# Fitting a nanobody to a YchJ-like protein

A surface that mixes charged and oily side chains poses a double problem: a binder has to cover the nonpolar groups without burying charges that lack a partner. The site studied here, on a YchJ-like middle NTF2-like domain-containing protein from Pseudomonadota, presented such a mixture across helix, strand and loop. All structures and binding effects were computed with a model, and none was measured.

Target sequence: MNHCPCGYTKPYSECCGQYIEKGRAAPTPEALMRSRYSAFVVGNLEYLNQTMKGKAAEEFDMEETKRWLTNVTWLSLTVTSAKIKTPKLGFVIFEARYQANGQLHVMREKSEFHFDEGHWYYVAGKALNPHIGTK

Starting nanobody: EVQLVESGGGLVQPGGSLRLSCAASGFSFGKNPNAWFRQAPGKEREFVAESPSAGMISYGASVVGRFTMSRDDSKNTVYLQMNSLRAEDTAVYYCAAQDRDYSSLDYDYWGQGTLVTVSS

Predicted complex (target, then binder):
């Protein structure tokens, strides 16, 4: 399969690869989030490091992430919400599924993004527990 | 010596809720990965929830949306809030933790388990 890991039907090289490998700036919080997911899938930790600021950057441990990823097989990404709240602030809610140690894991996150000097950056994430908006 | 002690299990009706606790001694959850697993009689141990060494909290597909993992660092205790319980959630629930000082990604410490029975 040559489809981009992020879930779009385009090949990786024509999708997230444009941001990860070719250096184009991701134009929206959603595009950045999808490209960061694809970077986890392909193992490009430098892209992850370059696209973070704030709390996310302070908490990022590249070597521990590399170790963790040795046991992770990514299965799918579903983006459930993406909003640009102001020209400098955006949010993405997504669900990722992966296998680790033979077990299926589901993570859900609301991610915060800031626009700074022509680029979007991932700045913080919050794990979602119950489905938001169900009552 | 490291000990993980689960509590909060019991008998509950379908649709009900329980909160499990896992208190640690001789070990700080702190930045160490930790998880909940469960095992029903005659079945393999099943993953329930994890706060991993990197990344966000994750859940098993059978419980996502119904169970919530949380932590109270001042009490060195991890919690599993279980809502909308079903008969298939009946199992012994185990708390586990990974010691970051070891190079392995295996869970090094396990509790003795607490029984949850969901029965009408």
């Amino acid at each position: 399969m040559n489809h981009c890991p992020c879930g779009y039907t385009k090949p990786y090289s024509e999708c997230c690869g444009q941001y990860i490998e070719k250096g184009r700036a991701a134009p929206t919080p959603e595009a950045l989030m999808r490209s960061r997911y694809s970077a986890f899938v392909v193992g490009n930790l430098e892209y992850l490091n370059q696209t973070m600021k704030g709390k996310a950057a302070e908490e990022f441990d590249m070597e521990e992430t590399k170790r963790w990823l040795t046991n992770v097989t990514w299965l799918s990404l579903t983006v459930t919400s993406a909003k640009i709240k102001t020209p400098k602030l955006g949010f993405v809610i997504f669900e990722a599924r992966y296998q680790a140690n033979g077990q299926l894991h589901v993570m859900r996150e609301k991610s915060e993004f800031h626009f700074d000097e022509g680029h979007w950056y991932y700045v913080a994430g919050k794990a979602l527990n119950p489905h938001i908006g169900t009552k | 010596e490291v000990q993980l002690v689960e509590s909060g299990g019991g008998l509950v009706q379908p649709g009900g809720s329980l909160r499990l606790s896992c208190a640690a001694s001789g070990f700080s959850f702190g930045k160490n990965p930790n998880a909940w697993f469960r095992q029903a009689p005659g079945k393999e141990r099943e993953f329930v929830a994890e706060s991993p060494s990197a990344g966000m909290i994750s859940y098993g597909a059978s419980v996502v949306g119904r169970f919530t993992m949380s932590r109270d660092d001042s009490k060195n205790t991890v919690y599993l809030q279980m809502n909308s319980l079903r008969a298939e959630d009946t199992a012994v629930y185990y708390c586990a933790a990974q010691d970051r000082d070891y190079s392995s990604l295996d869970y090094d410490y396990w509790g003795q388990g607490t029984l949850v029975t969901v029965s009408s």

Residues were numbered sequentially along each chain, not by an antibody scheme. The target's helix displayed E64, R67 and W68, while its strands offered Y98, H105, V106 and M107.

The starting binder relied mostly on its CDR2 loop. Its P52, S53 and A54 met the helix, its M56 and S58 lay against the strands, and its Y59 formed a backbone hydrogen bond with target V106. Framework and CDR3 residues added further contacts. Each round mutated the working design, meaning the best design so far.

## Round 1: S53→R/I57→P/L105→N

The combination S53→R/I57→P/L105→N, spanning CDR2 and CDR3, was computed to be unfavorable. Binder R53 replaced a hydrogen bond to target E64 with a salt bridge, and P57 remained peripheral. Binder N105 traded packing on target R67 for hydrogen bonds to the R67 backbone and T70. Meanwhile binder P52 and A54 came off target W68, so the new polar contacts may not have repaid the lost packing.

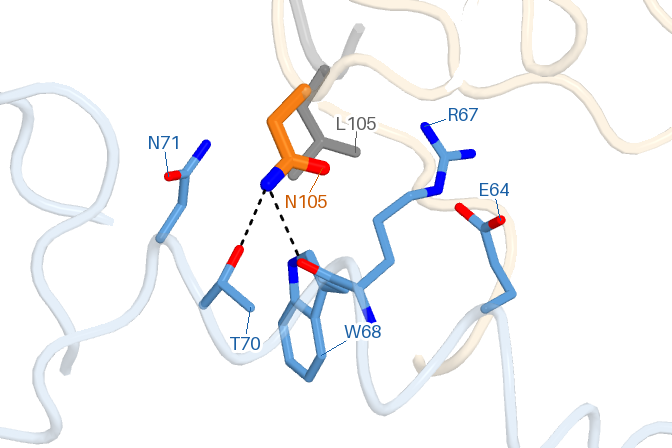
L105→N is shown with the old side chain in gray, the new one in orange, and target E64, R67, W68, T70 and N71 in blue. These views use one predicted model apiece and draw its polar contacts as dashes; the discussion ignores those that don't recur across predictions.

## Round 2: G55→S

On its own, G55→S in CDR2 was computed to be unfavorable. The glycine had grazed target W68, and the serine only brushed target E59 and E109. Binder M56 gained packing on W68, but binder S53 and A54 lost their contacts with target E64 and T65, respectively. In this version of the loop, serine apparently disturbed its neighbors without finding a firm partner.

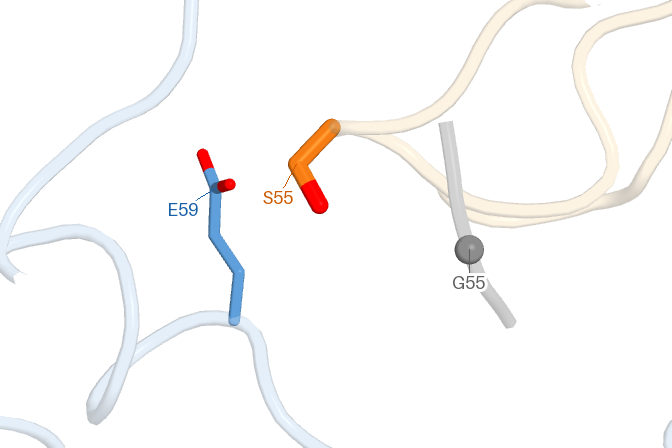
G55→S is shown near target E59, with the old binder laid onto the new pose.

## Round 3: A54→D/G55→E

The CDR2 pair A54→D/G55→E was computed to be strongly unfavorable. Binder A54 had rested on target T65 and W68, but the variant could not be placed reliably. Adjacent carboxylates may have been repelled by target E59 and E64.

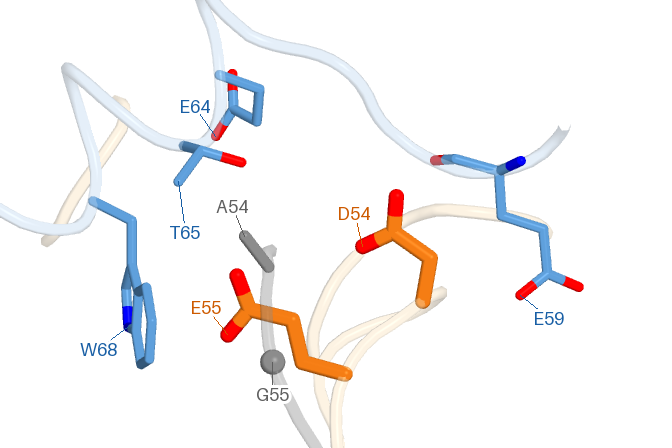
A54→D/G55→E is overlaid on the earlier pose beside target E59, E64, T65 and W68.

## Round 4: S103→I

In CDR3, S103→I gave a strongly unfavorable computed result. The serine had made only glancing contact with target R67, and no dependable pose emerged for the variant. A branched, nonpolar side chain may have suited this polar edge poorly, although the contacts could not establish why.

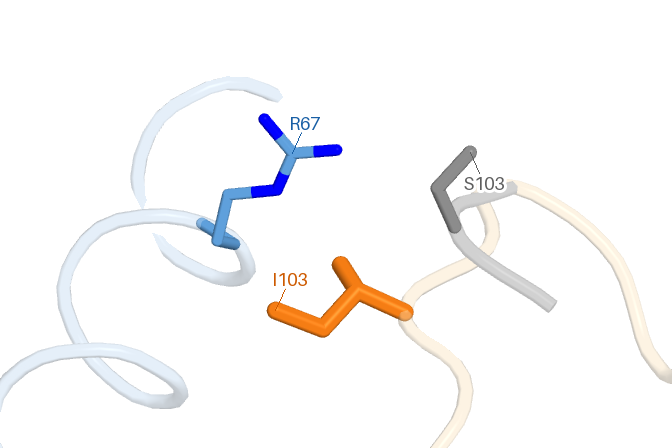
S103→I is shown beside target R67.

## Round 5: Y102→F

Removing a CDR3 hydroxyl through Y102→F was computed to be unfavorable. Neither ring touched the target consistently, yet binder P52 lost its packing on target W68, as did binder S53 on target E64. The effect was presumably indirect, perhaps passing through loop shape.

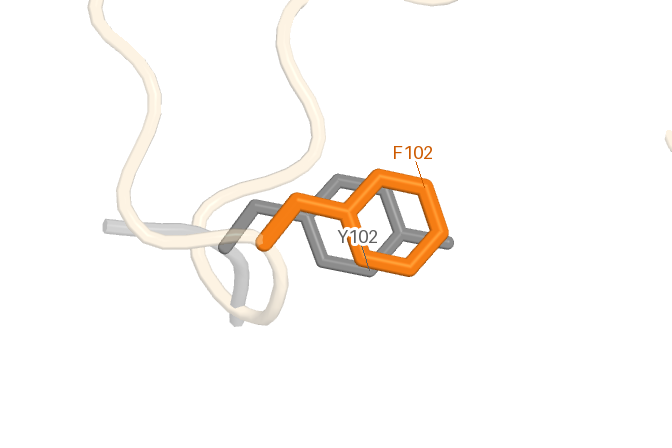
Y102→F is shown with no target residue close enough to draw.

## Round 6: S53→Y/Y59→N

The computed effect of S53→Y/Y59→N in CDR2 was strongly unfavorable. Binder Y53 packed on target W68 and gave up the serine's hydrogen bond to target E64, while binder A54 left target T65 and W68. The larger ring may have displaced its neighbor. Binder N59 kept the backbone bond to target V106, but its share of the cost was not isolated.

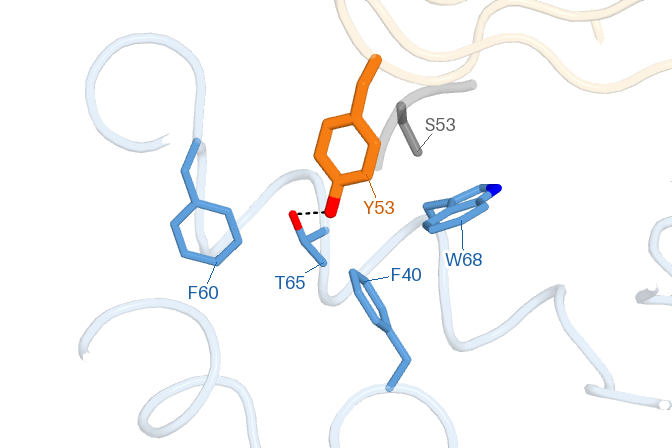
S53→Y is shown with target F40, F60, T65 and W68, the old binder laid onto the new pose.

## Round 7: P52→A/R100→H/L105→V

Together, P52→A/R100→H/L105→V were computed to be unfavorable. Binder A52 still reached target W68. In CDR3, H100 lay against target E64 in place of the arginine's salt bridge to target D61, and the shorter V105 kept target N71 but lost R67. Reduced reach and charge were plausible causes.

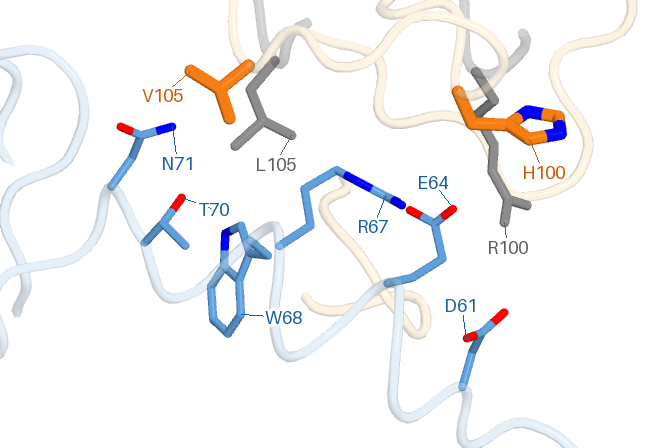
L105→V and R100→H are shown with target D61, E64, R67, W68, T70 and N71.

## Round 8: P52→R/M56→F/S104→T

The mutations P52→R/M56→F/S104→T were computed to be highly unfavorable. Binder P52 had packed on target W68, binder M56 had covered target M107, E109, K126 and A127, and CDR3's S104 had skimmed target R67. With all three enlarged, the pose became too uncertain to assign blame. The starting nanobody remained the working design.

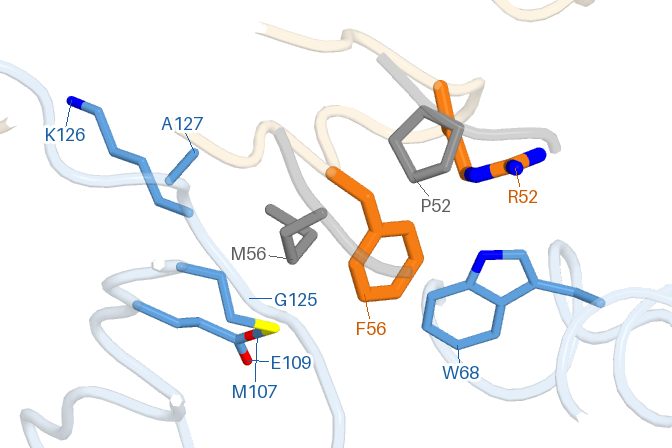
M56→F and P52→R are overlaid on the earlier pose with target W68, M107, E109, G125, K126 and A127.

## Round 9: D108→V

In CDR3, D108→V was computed to be favorable, and it entered the working design. Neither residue made a steady contact with the target, so the contacts did not explain the gain. Removing a negative charge might have eased approach to the site's acidic residues or altered the loop's preferred shape.

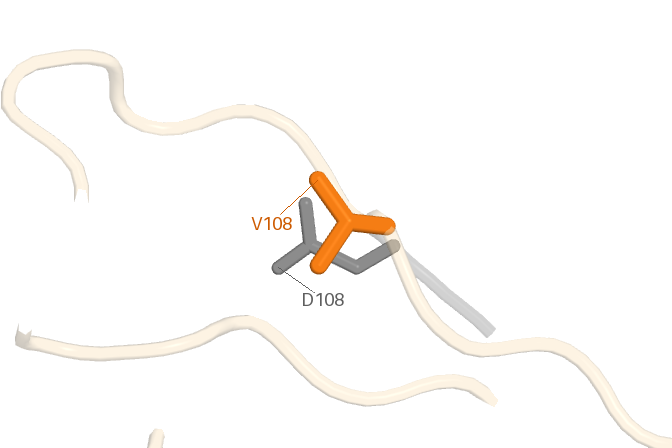
D108→V is shown with no target residue near enough to include.

## Round 10: S53→T/S58→T

Adding methyl groups to CDR2 through S53→T/S58→T was computed to be strongly unfavorable. Binder S53 only grazed target E64 and W68 in the updated working design, whereas T53 packed on both. Binder T58 retained the hydrogen bonds to target Y98 and H105 and added packing on V106 and M107. These richer contacts did not explain the loss, though branching close to the backbone may have strained the loop.

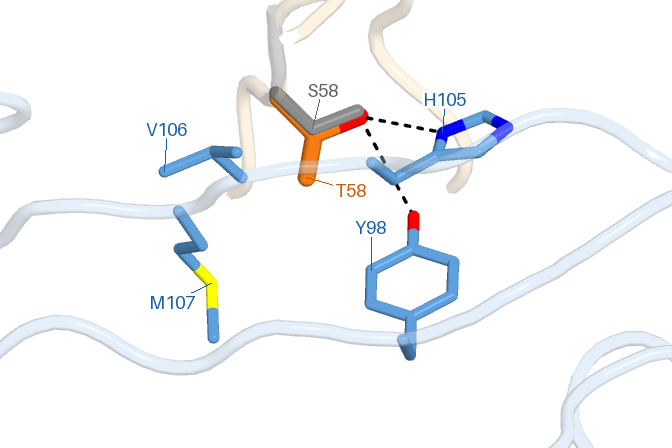
S58→T is shown against target Y98, H105, V106 and M107.

## Round 11: S53→D

For S53→D, the computed outcome was strongly unfavorable. The binder's serine had sat lightly against target E64 and W68, and the aspartate variant had no trustworthy placement. Repulsion from target D61 and E64 was possible, but neutral and positive replacements had also appeared in unfavorable rounds, suggesting a broader preference for serine.

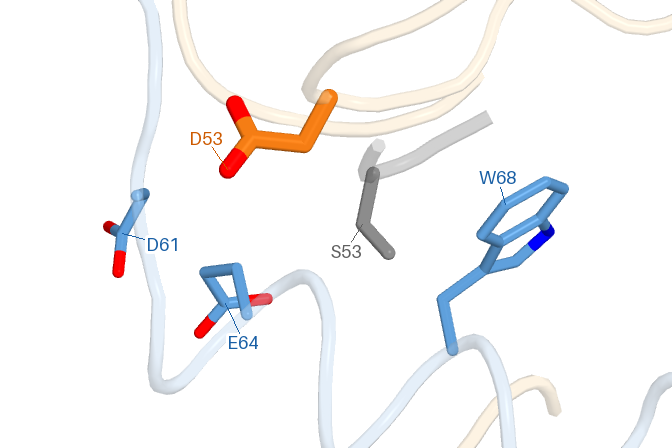
S53→D is overlaid on the earlier pose near target D61, E64 and W68.

## Round 12: E50→Y

At the start of CDR2, E50→Y was computed to be highly unfavorable. Tyrosine packed on target H105 as glutamate had, but binder P52 and A54 lost target W68, and A54 also lost target T65. The bulky ring may have pushed the loop away from the helix.

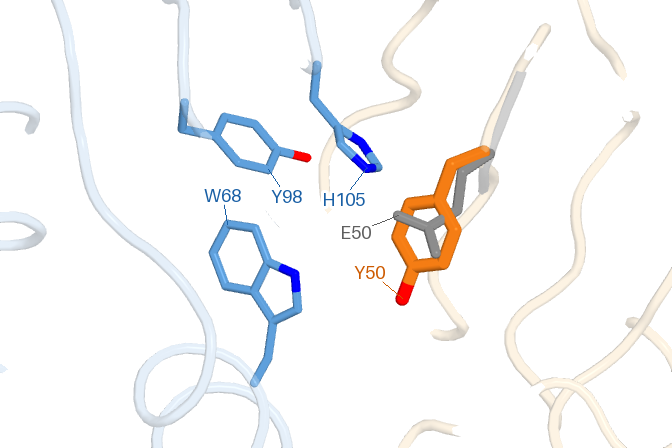
E50→Y is shown with target W68, Y98 and H105.

## Round 13: A54→P/M56→F

The CDR2 pair A54→P/M56→F was computed to be favorable and was carried forward. Binder position 54 shifted from target T65 and W68 to D61 and E64. Binder F56 kept target M107 but exchanged E109, K126 and A127 for F40, F60 and W68, an aromatic cluster well suited to a phenyl ring. Binder E50 also gained a hydrogen bond to target H105.

F56 had been part of an unfavorable set in round 8. Proline may have shaped the loop to present the ring, although neither mutation was tested alone.

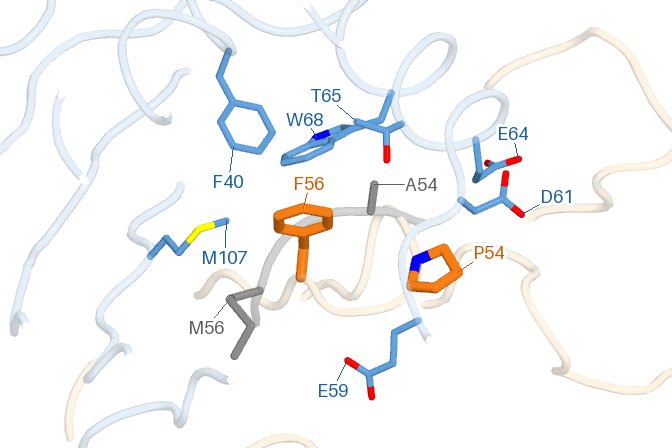
M56→F and A54→P are shown with target F40, E59, D61, E64, T65, W68 and M107.

## Round 14: P54→H/F56→Y/Q98→W

An unfavorable result was computed for P54→H/F56→Y/Q98→W. Binder H54 took over target F60 and W68, also touching F40 and T65. Binder Y56 moved toward target F94, E109 and Y122 and hydrogen-bonded to R36. In CDR3, W98 stayed as marginal as the glutamine. Histidine may have been a poorer occupant of the aromatic cluster than phenylalanine.

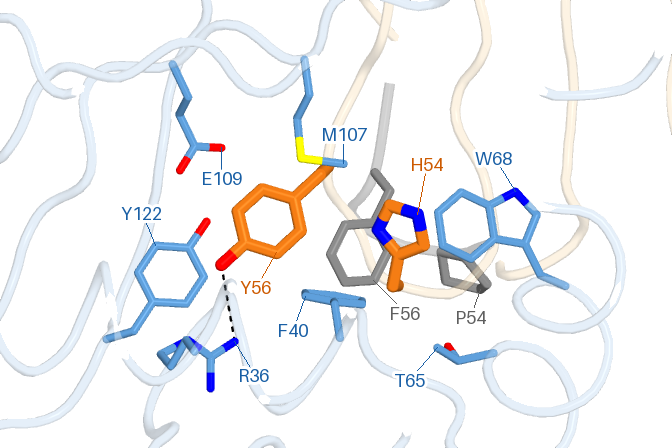
F56→Y and P54→H are shown with target R36, F40, T65, W68, M107, E109 and Y122.

## Round 15: I57→P/S58→G/Y59→D

Rewriting the end of CDR2 as I57→P/S58→G/Y59→D was computed to be strongly unfavorable, and the resulting pose was unreliable. Glycine removed the binder hydroxyl at a position that had hydrogen-bonded to target Y98 and H105. Proline and glycine are also poor strand formers, so they may have undermined the neighboring backbone pairing with target V106.

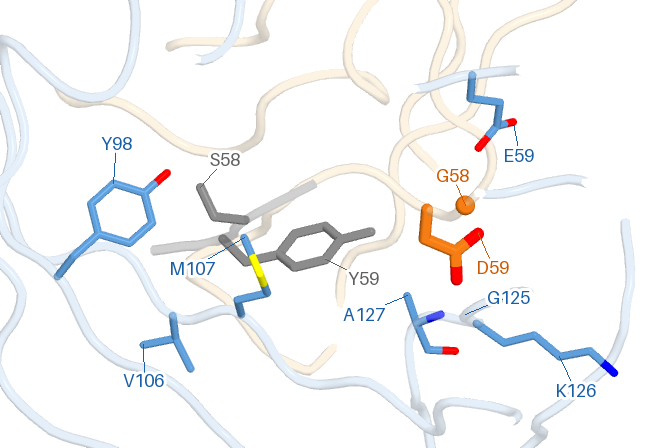
S58→G and Y59→D are overlaid on the earlier pose with target E59, Y98, V106, M107, G125, K126 and A127.

## Round 16: P52→R/G55→S/S103→K

Together, P52→R/G55→S/S103→K were computed to be favorable, and all joined the working design. Binder R52 kept the packing on target W68 and added a salt bridge to E64, matching arginine's nonpolar stem and charged tip. Binder S55 hydrogen-bonded to target E59, which glycine had only brushed, and packed on G125. In CDR3, the longer K103 turned a light touch on target R67 into packing.

R52 and S55 had each appeared in an unfavorable variant before. Their value therefore seemed to depend on the surrounding sequence, and no single mutation could be credited.

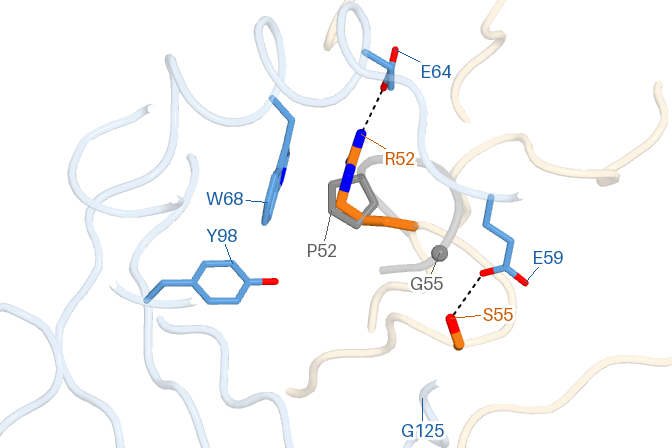
P52→R and G55→S are shown with target E59, E64, W68, Y98 and G125.

## Round 17: P33→Y/Y59→G

The computed effect of P33→Y/Y59→G was strongly unfavorable. In CDR1, Y33 reached target W68, where proline had only skimmed target E64. Binder G59 preserved the backbone bond to target V106, but binder A61, T68 and K103 lost contacts with target L104, N129 and R67, respectively. As in round 6, keeping that backbone bond was not enough, hinting that the tyrosine at 59 helped support the binder's shape.

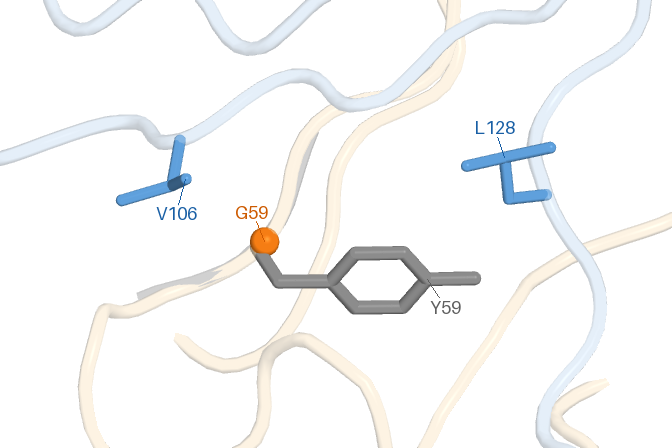
Y59→G is shown beside target V106 and L128.

## The resulting design and the site's preferences

The best design came from round 16 and carried P52→R/A54→P/G55→S/M56→F/S103→K/D108→V. It was computed to be far more favorable than the start, with a confidently predicted interface.

Final nanobody: EVQLVESGGGLVQPGGSLRLSCAASGFSFGKNPNAWFRQAPGKEREFVAESRSPSFISYGASVVGRFTMSRDDSKNTVYLQMNSLRAEDTAVYYCAAQDRDYKSLDYVYWGQGTLVTVSS

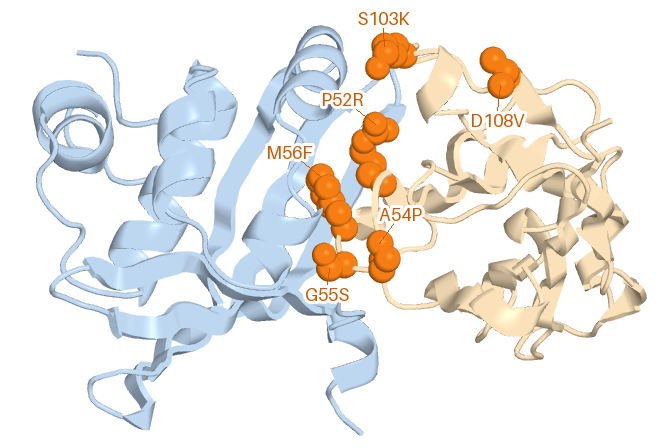
The whole complex is shown with the target in pale blue, the binder in pale orange, and side chains that differ from the start as orange spheres.

The predictions favored an interface carried by CDR2. Along the target's strands, they favored a small hydroxyl at binder 58 for target Y98 and H105, and a retained tyrosine at binder 59 with its backbone paired to target V106. A nonpolar ring at binder 56 linked target W68, Y98 and M107. With proline at binder 54, they favored a long cation at binder 52 for target E64 and a small hydrogen-bond donor at binder 55 for target E59.

Around this core, the favored design set the long side chains of binder K103 and L105 against the helix near target R67, kept framework F47 on target Q103 and H105, and had valine in place of aspartate at binder 108. The predictions argued against acidic side chains across binder 53 to 55, tyrosine at 50, isoleucine at 103, and replacing binder S53, S58 or Y59, although much of that evidence came from combined mutations. They also disfavored variants that pulled binder position 52 off target W68, even when new contacts appeared elsewhere.